Engineer: The target is a SET domain-containing protein from an unclassified Nostoc: MLTPEDIEKFINNAPKCEVRQSGIDGYGLFAKELILEAEQIIDFSFPHFYQEVRYADQTDEFLREGKFIGISEEICLTAEGSTKFAAVNHSRNPNAVVDLEKRQVFALIDIQPNEEITIDVRLEPMSERAKQFSPWL

The starting minibinder is: QPTNRPVSPAERRALERVRRELRRAVGGVEGLTADEIREALFQLARNAKDAKERVKYLKMARVVDAAAQNKKAFAIVNQ

Computed backbone of the complex, before any changes:
């Protein structure tokens, strides 16, 4: 049974960050304050709010939107609504990294206030079909 | 466009550490471009066995990227 505390933890799963318009195009996730190396940035370990779905069962629109979190070549996580993790943009020189075992995103280096949080999406597991929608990688 | 700024002693030691690790992990790095070195480090990070090893290669790639912006720094890395 979900409690108010569980809902609050999910809503505030990246408390040092906020979504802003990205300098490239679209939206990104940005630090509101200093985040130290190795510090947790995003917690996505809330099993009640994420569904495990097969890439093979998803529409092209779902894969093109790219708001899923890959956990294997066959399975990804999805949540209803917008999440802060869904706003994280790709960089080949990231300042953050995903730990799928702990279900967190943590800082690779110190991240200053107002810096955009980025990960290298090429390191995350994806089905071959899903990769077709991300040729820029 | 790369600069040609002096390298501090602390920065030099860090770059020499990266050079040693690159040679151990990738083999000879002499004559490789920054892009070639970064690609090799990405493949090592992708094949890493755990998060600690992945972080190591990602941090090395950031050092190479920063060094590529300074001719004196990059010369230390690709020796």
């Amino acid at each position: 049974m979900l409690t108010p505390e569980d809902i609050e933890k999910f809503i505030n799963n990246a408390p040092k960050c906020e979504v802003r318009q990205s300098g490239i195009d679209g939206y990104g996730l940005f630090a509101k304050e200093l985040i130290l190396e190795a510090e947790q940035i995003i917690d996505f370990s809330f099993p009640h709010f994420y569904q495990e779905v097969r890439y093979a069962d998803q529409t092209d629109e779902f894969l093109r939107e790219g708001k899923f979190i890959g956990i294997s070549e066959e399975i990804c996580l999805t949540a209803e609504g917008s999440t802060k993790f869904a706003a994280v943009n790709h960089s080949r020189n990231p300042n953050a990294v995903v730990d799928l075992e702990k279900r967190q995103v943590f800082a690779l280096i110190d991240i200053q206030p107002n810096e955009e949080i980025t990960i290298d999406v090429r390191l995350e597991p994806m089905s071959e079909r899903a990769k077709q929608f991300s040729p820029w990688l | 466009q790369p600069t040609n700024r002096p390298v501090s002693p602390a920065e030099r030691r860090a770059l020499e550490r990266v050079r040693r690790e690159l040679r151990r992990a990738v083999g000879g790095v002499e004559g490789l471009t920054a892009d070639e070195i970064r690609e090799a480090l990405f493949q090592l990070a992708r094949n890493a066995k755990d998060a600690k090893e992945r972080v190591k290669y990602l941090k090395m790639a950031r050092v190479v990227d920063a060094a590529a912006q300074n001719k004196k720094a990059f010369a230390i890395v690709n020796q």

Analyst: All structures and outcomes here are computed predictions, plausible but not confirmed by measurement.

Engineer: With the starting design as the template, the first trial is Leu58Phe. The binder's Leu58, on helix 3, rests against the target's Val97, Leu108 and Leu123. What happens?

Analyst: Predicted binding is much weaker, and no reliable bound arrangement emerges. Phenylalanine is still hydrophobic, so the likely problem is fitting its broad, rigid ring among those residues.

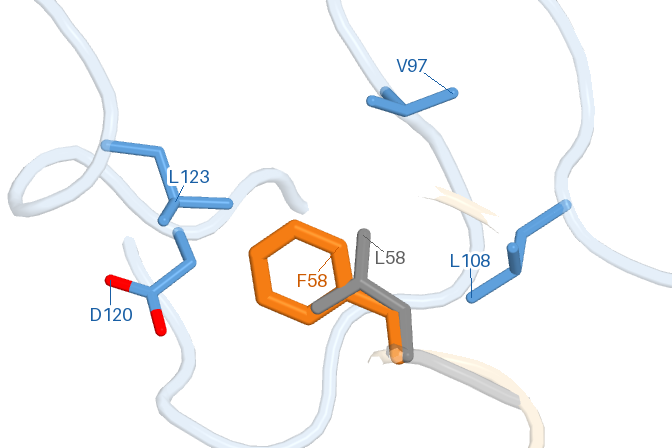
Leu58Phe is overlaid on the template's pose, with the old side chain gray, the new one orange, and target Val97, Leu108, Asp120 and Leu123 blue. Dashes in these pictures mark polar contacts in a single prediction; the text goes by what most predictions agree on, which may be fewer bonds.

Engineer: What about Arg54Gln? That helix 3 arginine only grazes the target's Val97 and Leu123.

Analyst: Predicted affinity is essentially unchanged, so the template stays. Glutamine brushes the same pair, suggesting that the positive charge contributes little.

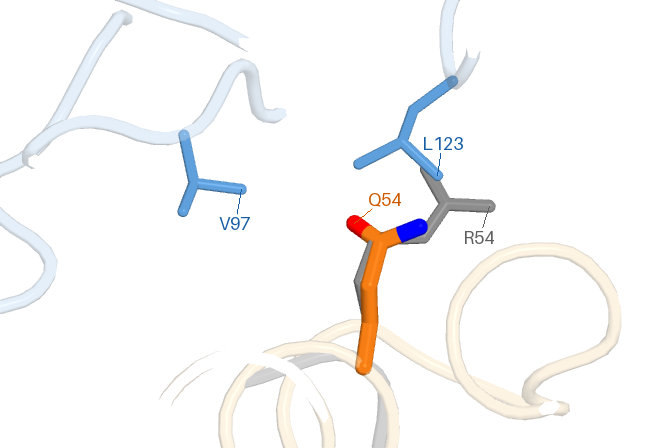
Arg54Gln is shown beside target Val97 and Leu123.

Engineer: Arg62, also on helix 3, hydrogen-bonds to the target's Asn93 side chain and the backbone of Asn93 and Pro94, while lying against Asn93 and Ile109. How does Arg62Val fare?

Analyst: Computed binding goes down sharply, leaving the binder's placement uncertain. Valine is short and its side chain cannot donate hydrogen bonds, which probably explains the loss.

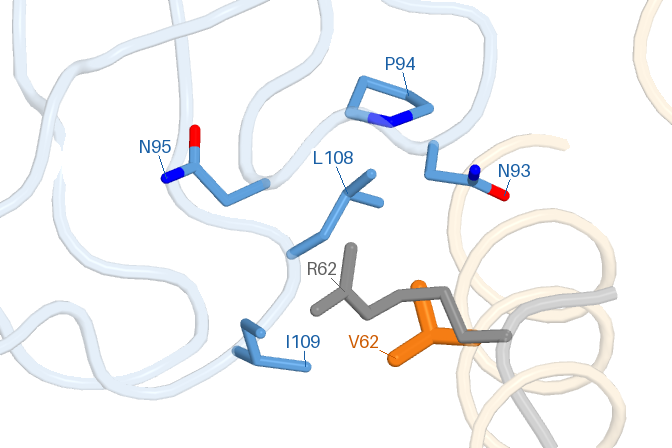
Arg62Val appears with target Asn93, Pro94 and Ile109.

Engineer: And Lys59Met+Arg62Lys? Besides Arg62's hydrogen bonds, this involves Lys59, which forms a salt bridge with target Glu37 and leans on target Leu108.

Analyst: Predicted affinity decreases greatly, with no dependable pose. Methionine cannot form the salt bridge, and lysine lacks arginine's forked arrangement of donors. Either could be responsible.

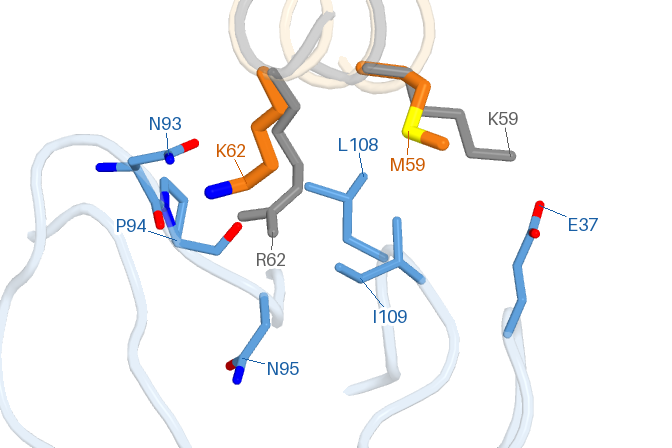
Lys59Met+Arg62Lys is superimposed on the template's pose near target Glu37, Asn93, Pro94 and Leu108.

Engineer: Suppose only that lysine facing target Glu37 and Leu108 changes, as Lys59Ile?

Analyst: The mutation is predicted to diminish binding severely, and the binder has no clear position. Isoleucine is nonpolar but neutral and branched, so the missing salt bridge or the altered shape may be the cost.

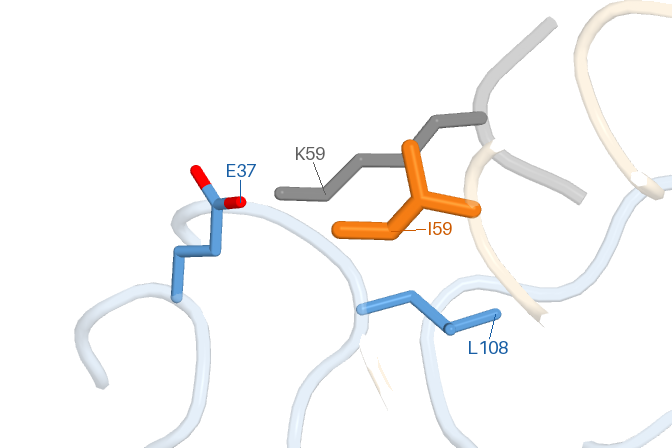
Lys59Ile is drawn with target Glu37 and Leu108.

Engineer: What does Leu58Trp do where leucine meets the target's Val97, Leu108 and Leu123?

Analyst: It makes predicted binding far weaker, without a trustworthy pose. Tryptophan is bulkier still than phenylalanine, supporting the idea that this patch has little room for rings.

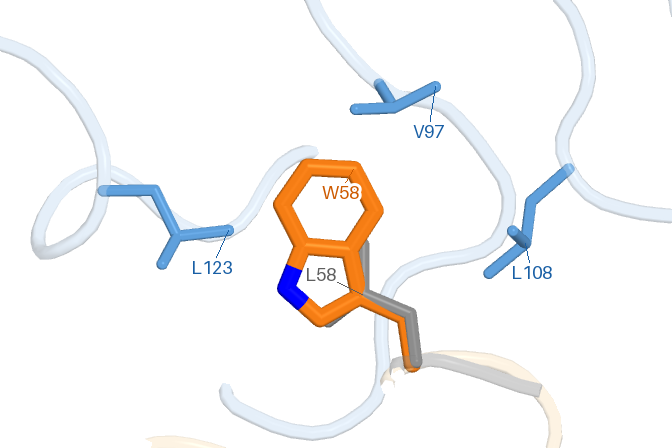
Leu58Trp is overlaid on the template's pose among target Val97, Leu108 and Leu123.

Engineer: How about Arg62Glu, replacing the hydrogen-bond donor to the target's Asn93 and Pro94?

Analyst: There is a large decrease in predicted affinity, and the docking is unresolved. Backbone carbonyl oxygens need donors, so glutamate, a negatively charged acceptor, is probably a poor partner for this loop.

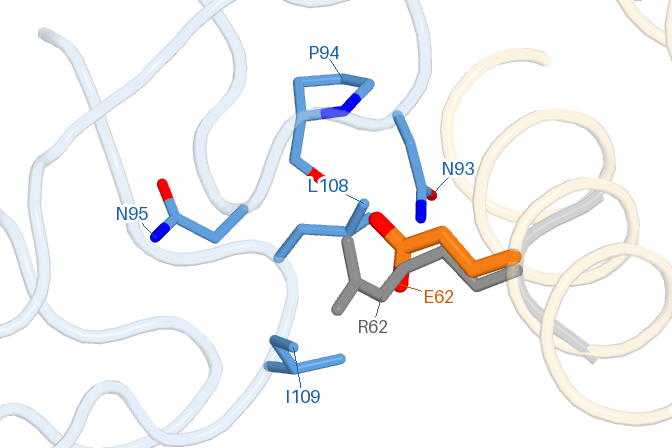
Arg62Glu is placed on the template's pose beside target Asn93, Pro94 and Ile109.

Engineer: Arg54Lys changes the arginine that skims target Val97 and Leu123. What follows?

Analyst: Computed binding holds about level, and the template keeps arginine. Lysine lightly touches the target's Val97 and Val98. As with glutamine, these marginal contacts seem interchangeable.

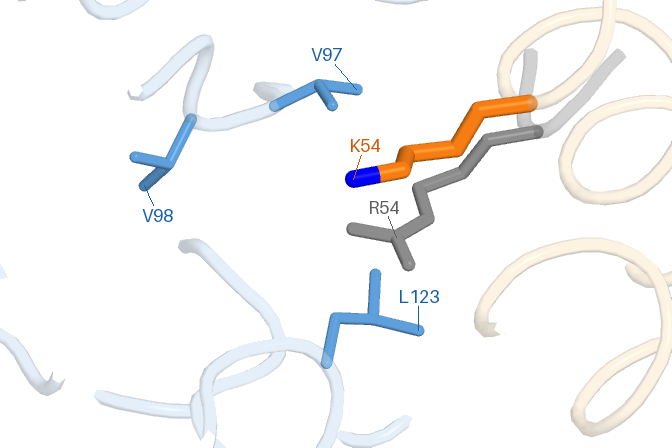
Arg54Lys is shown with target Val97, Val98 and Leu123.

Engineer: And Leu58Ser, putting a small polar residue where leucine contacts target Val97, Leu108 and Leu123?

Analyst: Predicted binding is much weaker, with no settled pose. Serine likely leaves the hydrophobic patch uncovered. Taken with the aromatic variants, this suggests that both size and nonpolar character matter.

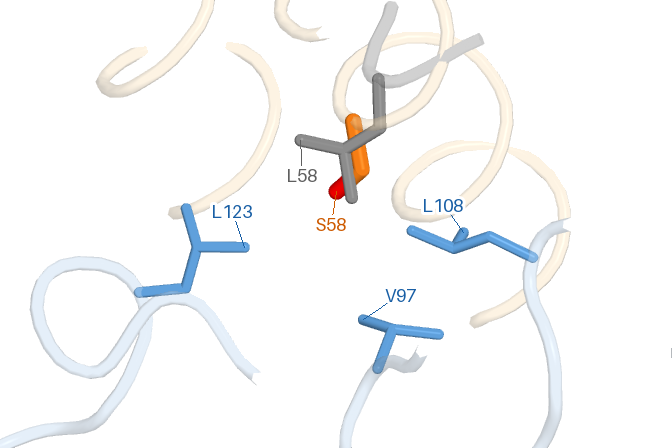
Leu58Ser appears among target Val97, Leu108 and Leu123.

Engineer: Arg54Val+Arg62Lys replaces both the arginine grazing target Val97 and Leu123 and the one bonded to the target's Asn93 loop. What is the result?

Analyst: Computed binding goes down, and the contacts cannot be assigned reliably. Losing Arg62 is the likelier cause, given the tolerance at 54, but neither mutation is seen alone.

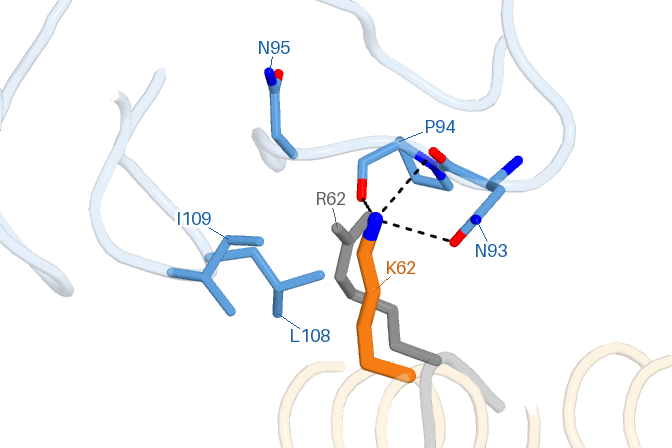
The Arg62Lys mutation of this pair is drawn near target Asn93, Pro94 and Ile109.

Engineer: What of Phe42Tyr+Arg62His? Phe42, on helix 2, sits against the target's helical Arg122 and Leu123, while Arg62 holds the Asn93 loop.

Analyst: Together they are predicted to diminish binding, with the placement in doubt. Histidine may not reach the loop, and tyrosine's hydroxyl may be awkward to bury, but their effects cannot be separated.

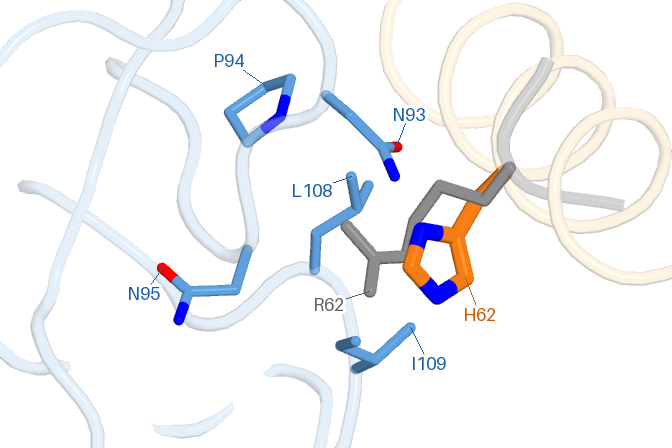
The Arg62His mutation of this pair is shown with target Asn93, Pro94 and Ile109.

Engineer: And Phe42Gln alone, at that contact with target Arg122 and Leu123?

Analyst: Predicted affinity decreases steeply, and no convincing complex emerges. The ring probably covers the leucine and the arginine's hydrocarbon stem in a way that polar, flexible glutamine cannot.

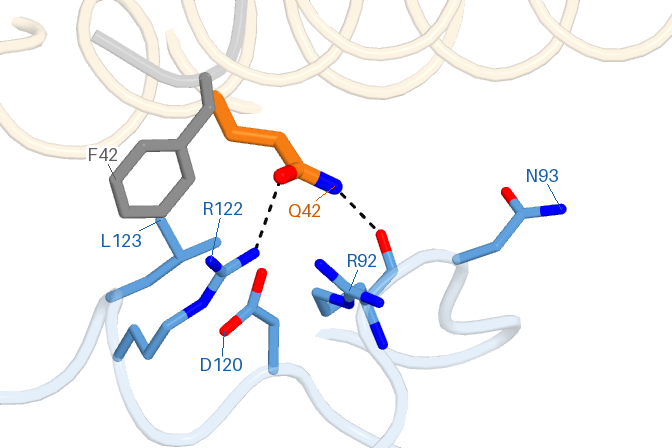
Phe42Gln appears beside target Arg92, Asp120, Arg122 and Leu123.

Engineer: Next is Arg54Lys+Ala75Arg. Arg54 brushes target Val97 and Leu123, and Ala75, on helix 4, has no consistent target contact.

Analyst: Predicted binding is about the same, so neither is kept. Lys54 skims the target's Val97, Val98 and Leu123, and Arg75 finds no steady partner. Both positions appear peripheral.

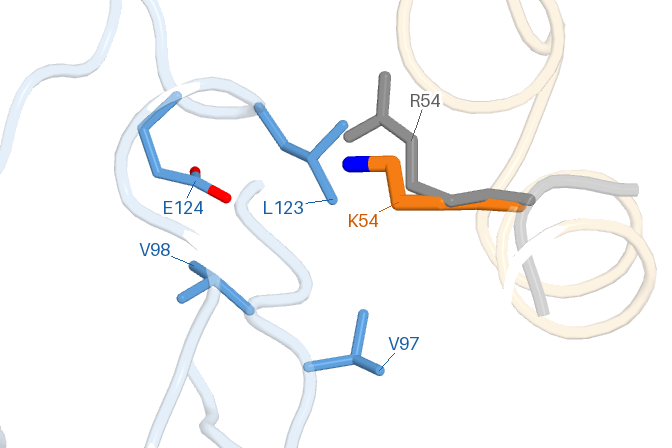
The Arg54Lys mutation of this pair is drawn with target Val97, Val98, Leu123 and Glu124.

Engineer: How does Glu39Gly+Val55Trp do? Glu39, on helix 2, just reaches target Arg122, and Val55, on helix 3, nestles against target Phe106 and Leu108.

Analyst: Computed binding goes down a long way, without a credible pose. Tryptophan may crowd valine's site, and glycine may loosen helix 2. The trial does not tell these apart.

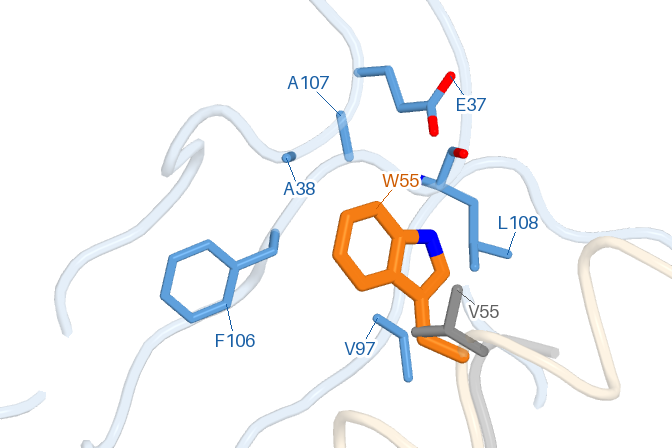
The Val55Trp mutation of this pair is shown near target Glu37, Val97, Phe106 and Leu108.

Engineer: What about Ala51Ile? This helix 3 alanine makes only glancing contact with target Asp99.

Analyst: Predicted binding is much stronger, and this variant becomes the template. Ile51 presses against Asp99 and Phe106 on the target's strands. The larger hydrophobic side chain probably fills space that alanine leaves open, extending the nonpolar contact beside the binder's Val55.

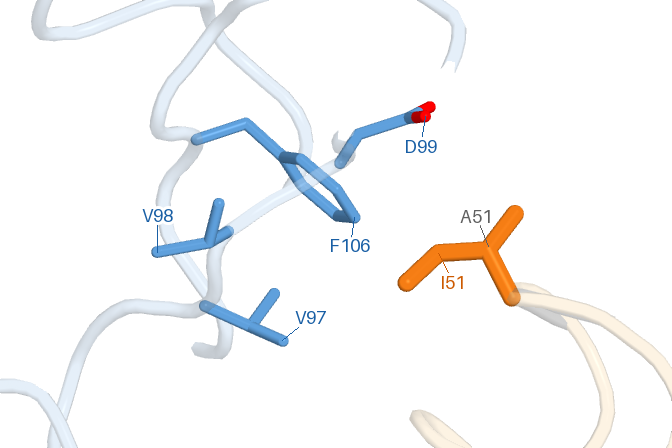
Ala51Ile appears with target Val97, Val98, Asp99 and Phe106.

Engineer: With Ile51 in place, what does Leu58Lys do at the contact with target Val97, Leu108 and Leu123?

Analyst: Predicted affinity decreases drastically, and the pose becomes uncertain, so leucine stays. Burying a charge among those hydrophobic residues is likely costly.

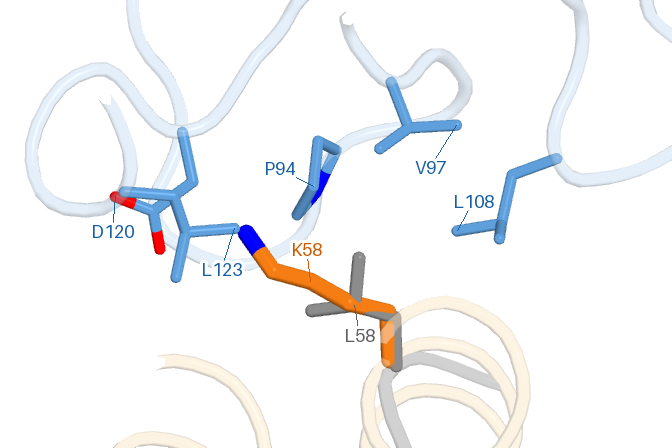
Leu58Lys is overlaid on the template's pose near target Val97, Leu108, Asp120 and Leu123.

Engineer: And Arg46Leu+Asp65Ala? Arg46, on helix 2, grazes target Arg122 and Leu123, while Asp65, on helix 3, hydrogen-bonds to target Asn93.

Analyst: The pair is predicted to boost binding, and both join the template. Leu46 settles against target Leu123, while Ala65 only brushes Asn93. The binder's Arg38 gains a hydrogen bond to the backbone of target Arg92. Its Arg62 loses the bond to the Asn93 side chain but keeps the backbone bonds and now lies against Pro94. The hydrophobic contact, the rearrangement along the loop, or both may help, so neither mutation can take sole credit.

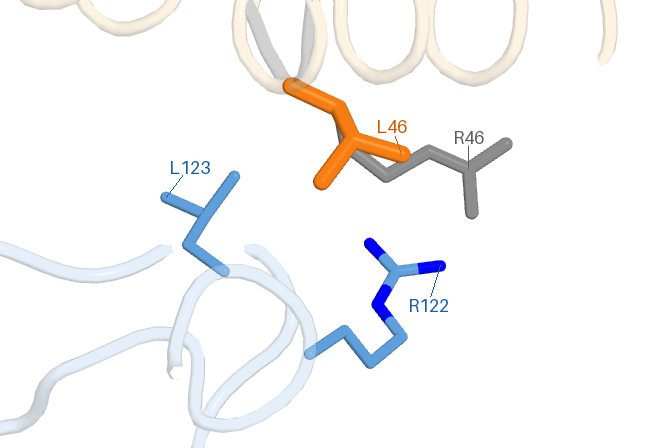
The Arg46Leu mutation of this pair is shown beside target Arg122 and Leu123.

Engineer: Which design comes out best overall?

Analyst: The one carrying Arg46Leu+Ala51Ile+Asp65Ala, whose predicted binding is far stronger than the starting design's: QPTNRPVSPAERRALERVRRELRRAVGGVEGLTADEIREALFQLALNAKDIKERVKYLKMARVVAAAAQNKKAFAIVNQ

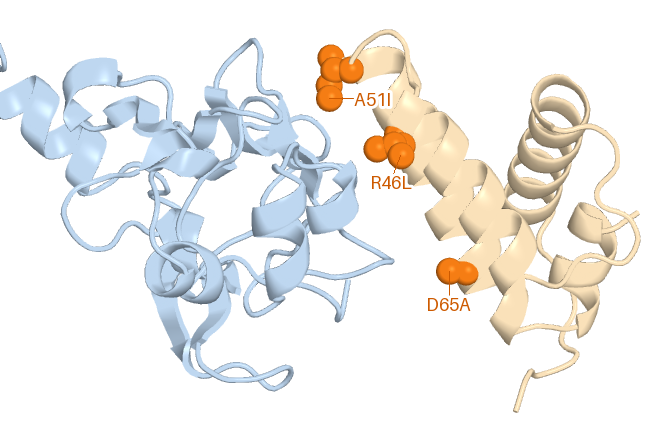
The whole final complex shows the target in pale blue, the binder in pale orange, and the side chains from Arg46Leu+Ala51Ile+Asp65Ala as orange spheres.

Engineer: What does this target want from a binder?

Analyst: The predictions favor a closely fitted hydrophobic face on helix 3, with Ile51 against target Asp99 and Phe106, Val55 against Phe106 and Leu108, and Leu58 among Val97, Leu108 and Leu123. Helix 2 adds Phe42 and Leu46 over target Leu123. At the edges, they favor long, positive side chains: Lys59 for target Glu37, and Arg62 for the backbone of target Asn93 and Pro94, with Arg38 reaching the same loop.

Binder position 54 tolerates glutamine or lysine, while Leu46 and Ala65 are supported only as a pair. The predictions argue against aromatic, small polar or positively charged replacements at 58, glutamine at 42, isoleucine at 59, and giving up arginine at 62.